User: The target is the Streptomyces nitrate/nitrite response regulator NarL.

Target sequence: MHPSHAGDQRENGRRQPDFAALTRRETQVLALLASGQPNRSLARQLGISERTVRAHITSLTRKLGIPTRIEAALLAFQYRDTLSAP

Starting antibody Fv, with heavy (HC) and light (LC) chains each numbered sequentially: VH: EVQLVESGGGLVQPGRSLRLSCTASGFTFSKYQMSWVRQAPGKGLEWVAEIAANKNGPHTEYAESVKGRFTISRDDSKSIVYLQMNSLRTEDTALYYCTRDDLLPSVTHFLFNLGMDVWGKGTTVTVSS VL: DIQMTQSPSSVSASVGDRVTITCRASQSVLAFFNWYQQKPGKAPKLLIYAASDLQSGVPSRFSGSGSGTDFTLTISSLQPEDFASYFCQQLFSDSTTFGGGTKVEME

Reply: All structures and outcomes here are computed predictions, untested by experiment.

User: Does HC L114Y weaken or strengthen the predicted association with the target?

Reply: It strengthens it. In CDR-H3, HC Leu114 rests against target Arg24. Tyrosine keeps that contact and adds a hydrogen bond to the backbone of target Leu22, which leucine's side chain cannot make. That may explain the gain, although the pose also shifts, adding a bond from the LC Leu91 backbone to target Arg24 and giving up contacts with target Ala20 and Gln45. This mutant becomes the incumbent, the design on which further substitutions are made.

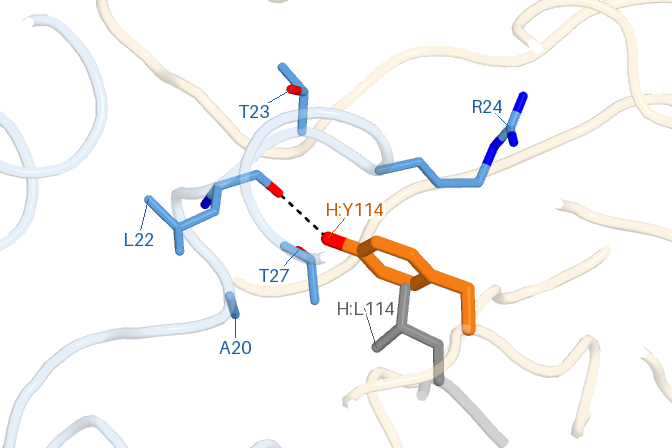
HC L114Y, with the old side chain gray, the new one orange, and target Ala20, Leu22, Thr23, Arg24 and Thr27 blue. Throughout, dashed lines are the polar contacts of just the one model drawn; the text follows the consensus of the predictions, so the two can differ.

User: Is binding lost with HC A53V/LC T96L?

Reply: No, predicted binding improves, and both substitutions carry forward. HC Ala53 in CDR-H2 only grazes target Ala20, whereas valine packs against target Ala21. In CDR-L3, LC Leu96 lies more fully against target Arg24 than threonine does. Extra nonpolar contact plausibly helps, but neither substitution can be credited alone.

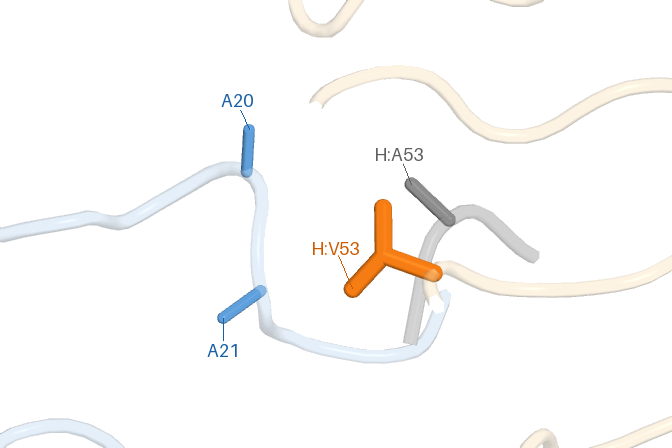
HC A53V beside target Ala20 and Ala21.

User: Is HC Q33F a gain-of-affinity substitution?

Reply: No, it reduces predicted affinity. HC Gln33 in CDR-H1 brushes target Arg24, and the phenylalanine only skims target Ala20, Leu22 and Arg24. The pose shifts, trading several contacts and separating HC His59 from target Thr23 and HC Leu103 from target Phe19. In this setting, the ring seems to disturb the interface without finding a snug seat.

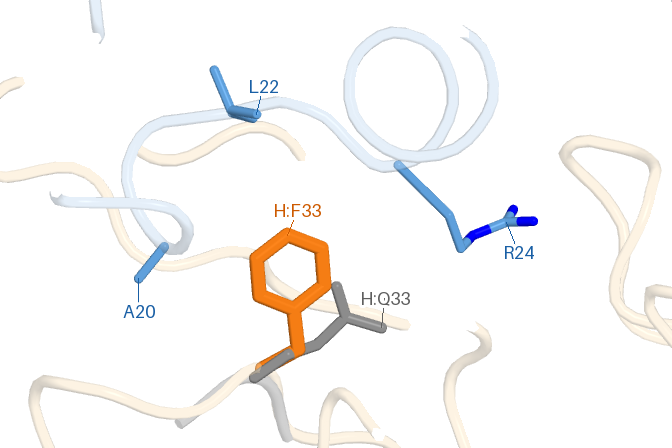
HC Q33F near target Ala20, Leu22 and Arg24, with the old binder laid onto the new pose.

User: I only have budget for mutants that improve binding. Does LC F32L qualify?

Reply: It doesn't; predicted binding is about flat. Both side chains pack against target Gln28 from CDR-L1, suggesting that this contact does not require an aromatic ring. The incumbent keeps phenylalanine.

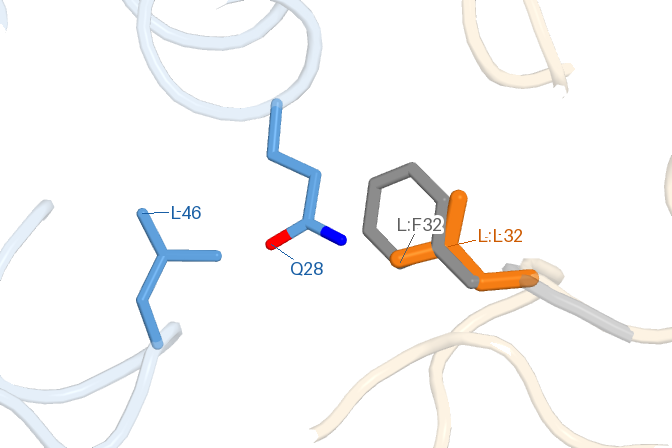
LC F32L beside target Gln28 and Leu46.

User: Is LC L30P/S93F worse at binding the target than the incumbent?

Reply: Yes, it is predicted to be far worse. LC position 30 remains at the fringe of target Gln45, and LC position 93 keeps its backbone hydrogen bond to target Arg24. LC Leu91 stops packing against that arginine, but the contacts hardly explain so large a drop.

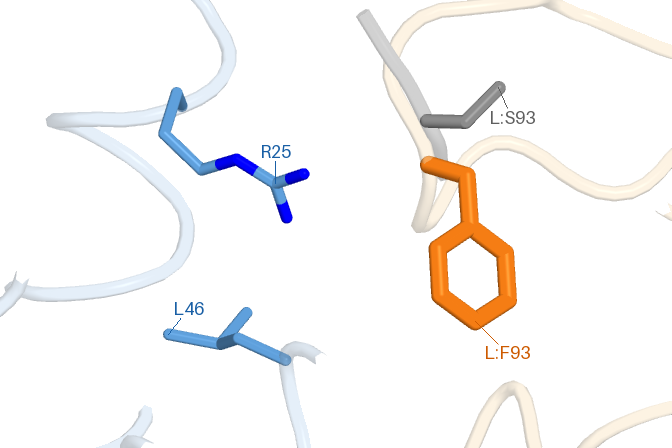
LC S93F near target Arg25 and Leu46.

User: Give a verdict on HC E50M/LC Y49F: tighter, looser, or the same binding?

Reply: Much looser, as modelled. HC Glu50 in CDR-H2 forms a salt bridge with target Arg24, which neutral methionine scarcely reaches. Contacts with target Ala21, Leu22 and Thr23 also go, although LC Asp94 picks up a bridge to the arginine. LC framework position 49 has no stable target contact either way, so the lost charge is the likelier cause, though it is not isolated.

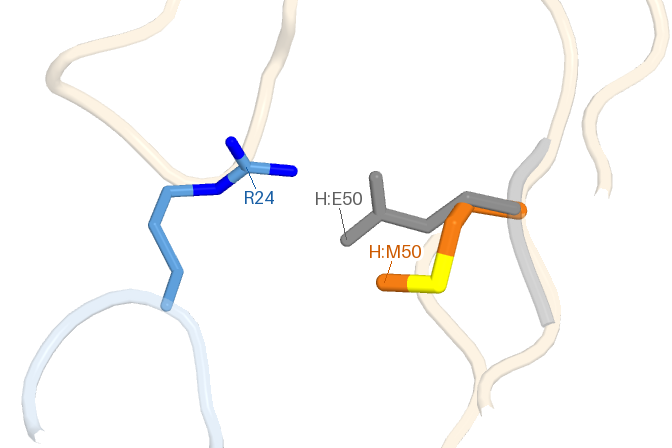
HC E50M beside target Arg24, with the old binder superimposed on the new pose.

User: Does HC R100P/LC L54I weaken or strengthen the association?

Reply: It weakens it in the prediction. Neither original residue steadily touches the target, nor does LC Ile54. HC Pro100 meets target Met1, but HC Leu103 leaves target Phe19 and HC Tyr114 loses its bond to target Leu22. Proline may reshape the base of CDR-H3, though the LC substitution could also contribute.

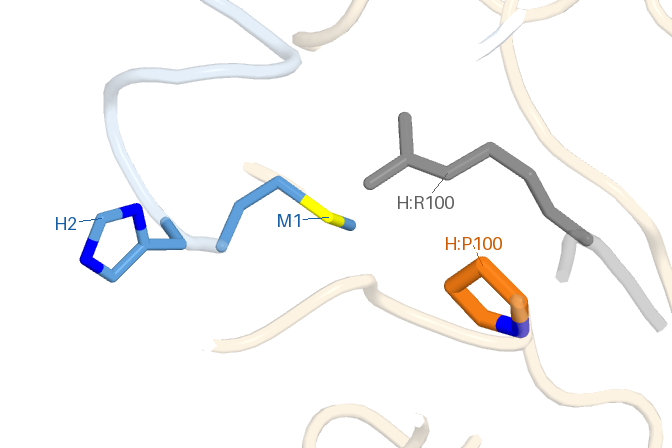
HC R100P near target Met1 and His2.

User: Is binding lost with HC T28L?

Reply: No, predicted binding is essentially preserved. Neither threonine nor leucine at this CDR-H1 position makes a lasting target contact, so the added hydrophobic surface apparently goes unused. The incumbent stays.

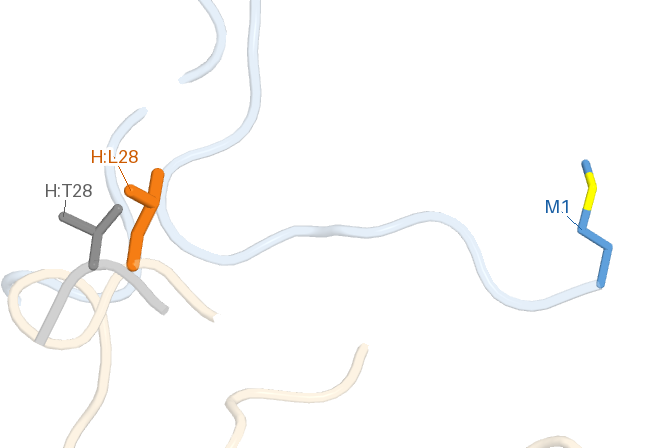
HC T28L with target Met1.

User: Is LC D94Y a gain-of-affinity substitution?

Reply: No, it lowers computed affinity. In the incumbent, LC Asp94 in CDR-L3 bonds to target Arg24 through its backbone and forms a salt bridge with target Arg25. Tyrosine keeps only the backbone bond, which points to the negative charge as the useful feature beside these two arginines.

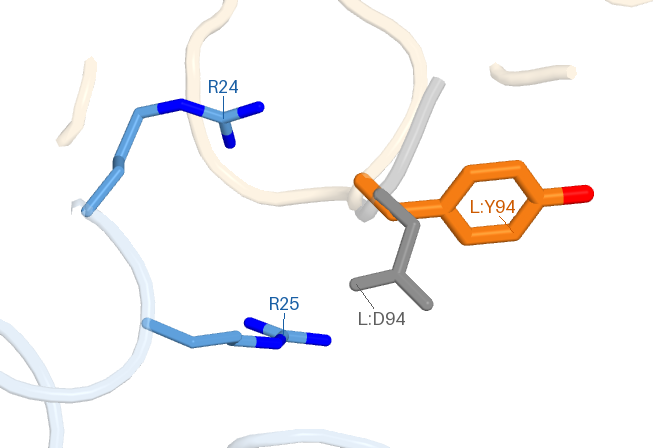
LC D94Y beside target Arg24 and Arg25.

User: I can only pay for better binding. Does HC F110V/LC S56H/LC F92W qualify?

Reply: It doesn't; expected binding is roughly level. In CDR-L3, LC Trp92 keeps phenylalanine's packing against target Gln45 and Leu46, adds packing against target Gln28 and bonds to the Gln45 backbone, but loses a backbone bond to target Arg25. HC Val110 gives up a faint touch on target Ala31, and LC position 56 stays out of contact. The changes may cancel or may each matter little, and none is kept.

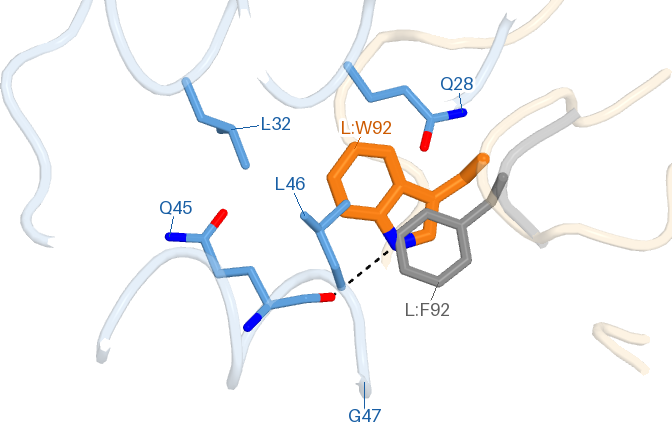
LC F92W among target Gln28, Leu32, Gln45, Leu46 and Gly47.

User: Is LC F32A/Q55Y a worse binder than the incumbent?

Reply: Yes, far worse by prediction. Alanine at LC position 32 is too short to maintain the packing against target Gln28, while LC position 55 has no steady contact before or after. The pose shifts, and HC Leu103 comes away from target Phe19 and Thr27. Since leucine is tolerated at LC position 32, lost bulk is a reasonable suspect, though LC Q55Y may share the blame.

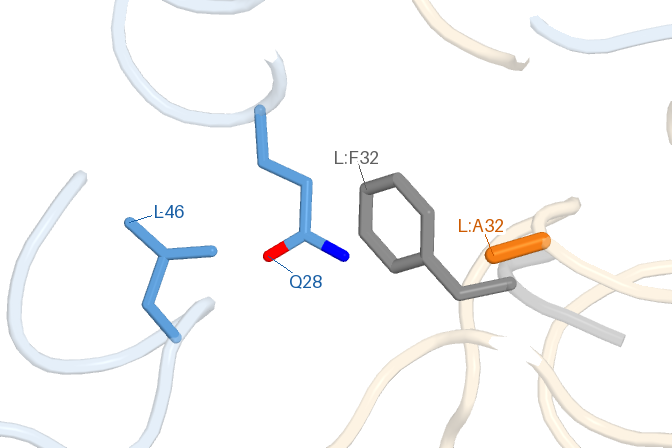
LC F32A near target Gln28 and Leu46.

User: What is the verdict on HC R100N/HC P105S/LC L91F: tighter, looser, or the same?

Reply: Predicted binding is much looser. HC Ser105 adds a hydrogen bond to the backbone of target Arg80, and HC position 100 stays off the target. LC Phe91 still packs against target Arg24 but loses its backbone bond to it. In the shifted pose, HC Leu103 and Phe112 both leave target Phe19. Any of the three substitutions could be responsible.

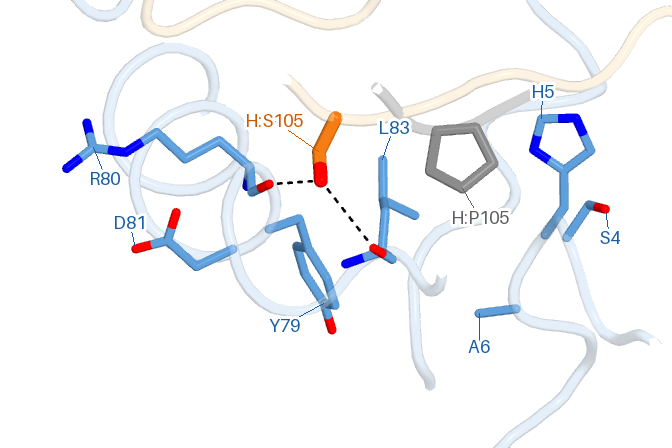
HC P105S with target residues including Tyr79, Arg80, Asp81 and Leu83.

User: Does HC L103Y/LC F32M weaken or strengthen the association?

Reply: It sharply weakens the predicted association. In the incumbent, HC Leu103 sits against target Phe19 and Thr27, and LC Phe32 against target Gln28. The mutant cannot be placed reliably on the target, so there are no new contacts to interpret and no way to tell which substitution does the harm.

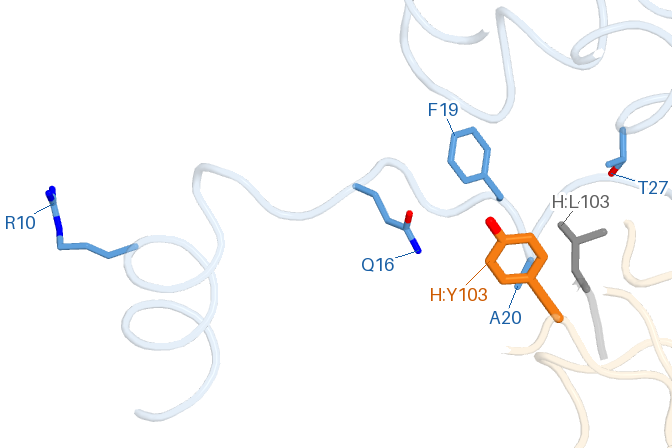
HC L103Y with target residues including Phe19, Ala20 and Thr27.

User: Is binding lost with HC N56I?

Reply: No, modelled binding holds about steady. HC Asn56 in CDR-H2 only grazes target Arg62 and Lys63, and isoleucine makes no consistent contact, so those peripheral touches seem dispensable. The incumbent is unchanged.

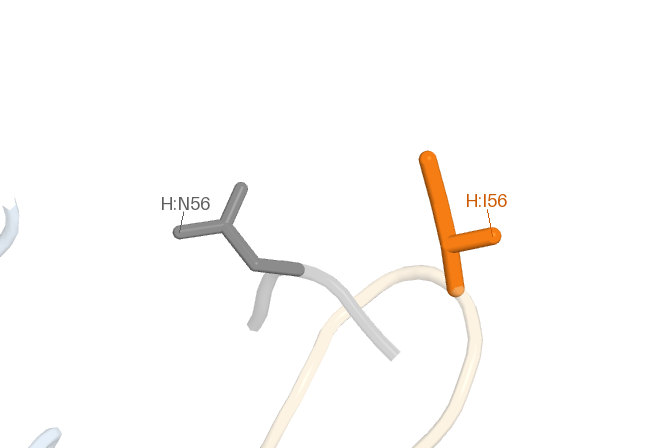
HC N56I, with the old binder laid onto the new pose and no target residue close enough to draw.

User: Does HC Q33F/A52N/F110N bring a gain in affinity?

Reply: Yes, predicted affinity improves, and this becomes the incumbent. Where HC Ala52 merely brushes target Thr23, asparagine hydrogen-bonds to the backbone of target Ala20, Ala21 and Leu22. HC Phe33 packs against target Ala20 and Thr23. HC Asn110 trades a slight touch on target Ala31 for packing and a backbone bond with target Arg80. The pose shifts too, letting HC Asp101 pair with target Arg24.

HC Q33F alone is unfavorable, so its companions may either seat the ring better or outweigh its cost.

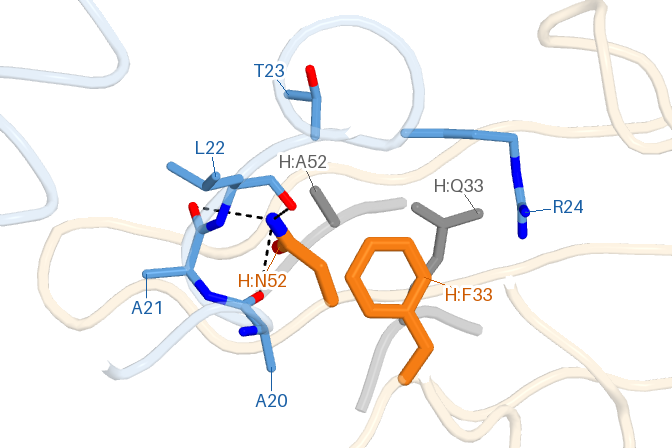
HC A52N and Q33F along target Ala20, Ala21, Leu22, Thr23 and Arg24.

User: My budget covers only improved binders. Does HC V53A/L104F qualify?

Reply: It qualifies; predicted binding goes up, and both substitutions are kept. HC Ala53 retains packing and a backbone bond with target Ala20 but loses the bond to target Ala21, which HC Asn54 now engages. HC position 104 only skims target Tyr79 with either side chain, while neighboring HC Pro105 gains packing against target Arg80. The HC Asp101 salt bridge and one HC Asn52 bond disappear. Small loop adjustments may be responsible, but the contacts give no clear explanation.

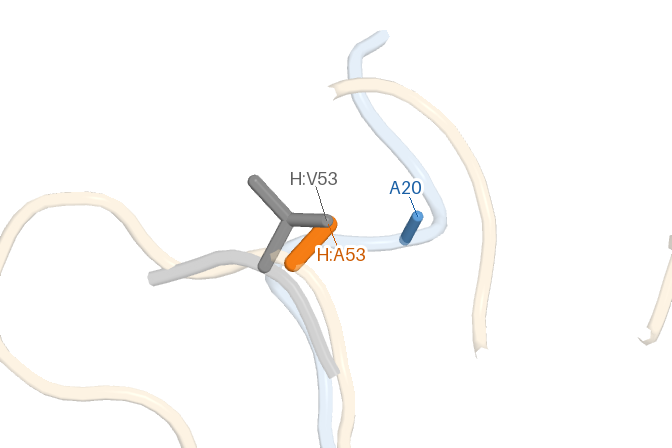
HC V53A beside target Ala20.

User: Is HC L103I worse at binding than the incumbent?

Reply: No, it is predicted to be about equivalent. Isoleucine keeps the packing against target Phe19 and the backbone bond to target Tyr79, but loses packing against target Thr27 and Tyr79. New contacts from HC Phe112 and Tyr114 to target Phe19 may compensate. Leucine stays.

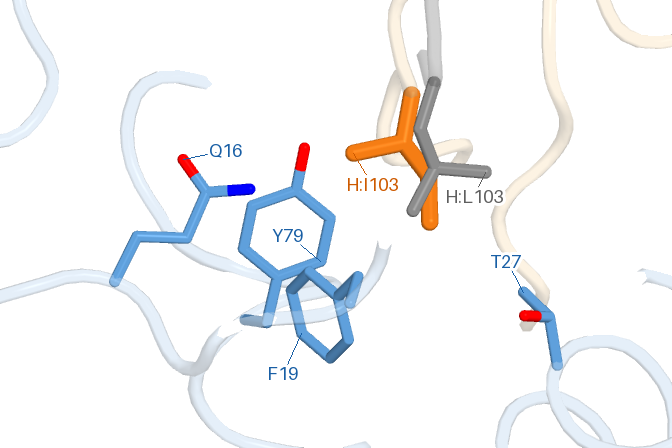
HC L103I among target Gln16, Phe19, Thr27 and Tyr79.

User: Give a verdict on HC N110P/LC S93R: tighter, looser, or the same?

Reply: About the same, as computed. HC Pro110 loses asparagine's hold on target Arg80, leaving only glancing contacts. LC Arg93 reaches the backbone of target Leu46 and Gly47 with hydrogen bonds, but brings its positive charge close to target Arg25. Gains and costs may balance, and neither substitution is adopted.

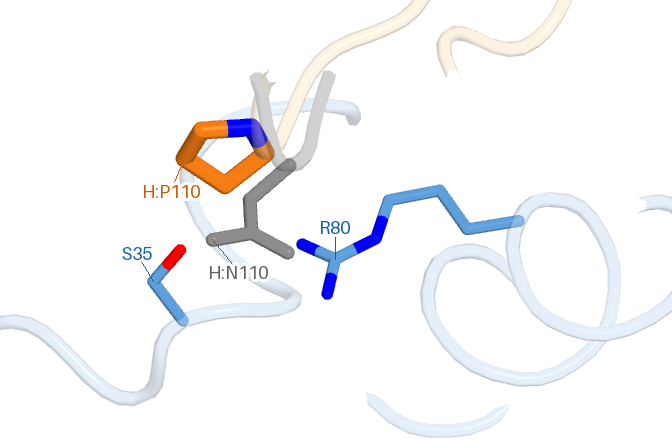
HC N110P near target Ser35 and Arg80.

User: Which design is best overall, and what does this target want from a binder?

Reply: The best carries HC Q33F/A52N/L104F/F110N/L114Y and LC T96L, with HC position 53 back at alanine. It is predicted to bind far better than the start, with a confidently modelled interface.

Its sequence: VH: EVQLVESGGGLVQPGRSLRLSCTASGFTFSKYFMSWVRQAPGKGLEWVAEINANKNGPHTEYAESVKGRFTISRDDSKSIVYLQMNSLRTEDTALYYCTRDDLFPSVTHNLFNYGMDVWGKGTTVTVSS VL: DIQMTQSPSSVSASVGDRVTITCRASQSVLAFFNWYQQKPGKAPKLLIYAASDLQSGVPSRFSGSGSGTDFTLTISSLQPEDFASYFCQQLFSDSLTFGGGTKVEME

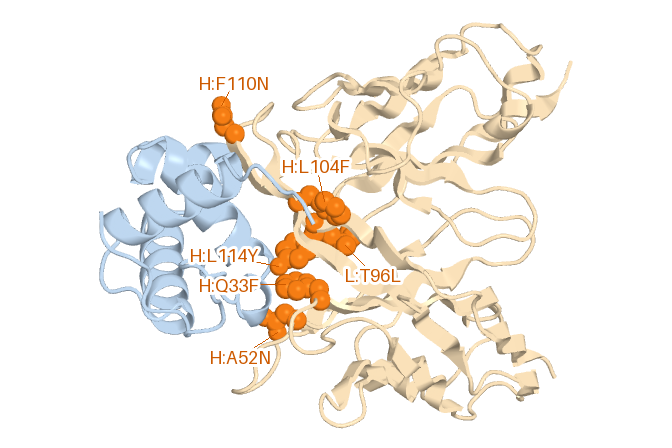
The final complex, with the target pale blue, the binder pale orange and side chains that differ from the start as orange spheres.

The predictions favor meeting target Arg24 with both charge and nonpolar packing, here from HC Glu50 and LC Leu96, and keeping aspartate at LC position 94 nearby. Along target Ala20 to Thr23, they favor amides that bond to the backbone, HC Asn52 and Asn54, supported by packing from HC Phe33, Ala53 and His59.

The helical surface around target Phe19, Thr27 and Tyr79 suits hydrophobic and aromatic CDR-H3 residues: leucine or isoleucine at HC position 103, with HC Pro105, Phe112 and Tyr114. That tyrosine ends up packing against target Thr27 rather than bonding to target Leu22. Target Gln28 and Leu46 suit bulky nonpolar groups at LC positions 32 and 92, along with backbone bonds from LC positions 91 and 92 to the glutamine.

The predictions argue against removing either acid or introducing HC Phe33 alone. Shrinking LC position 32 to alanine, putting tyrosine at HC position 103, and adding proline at LC position 30 or HC position 100 also look risky, though each appears only alongside another substitution.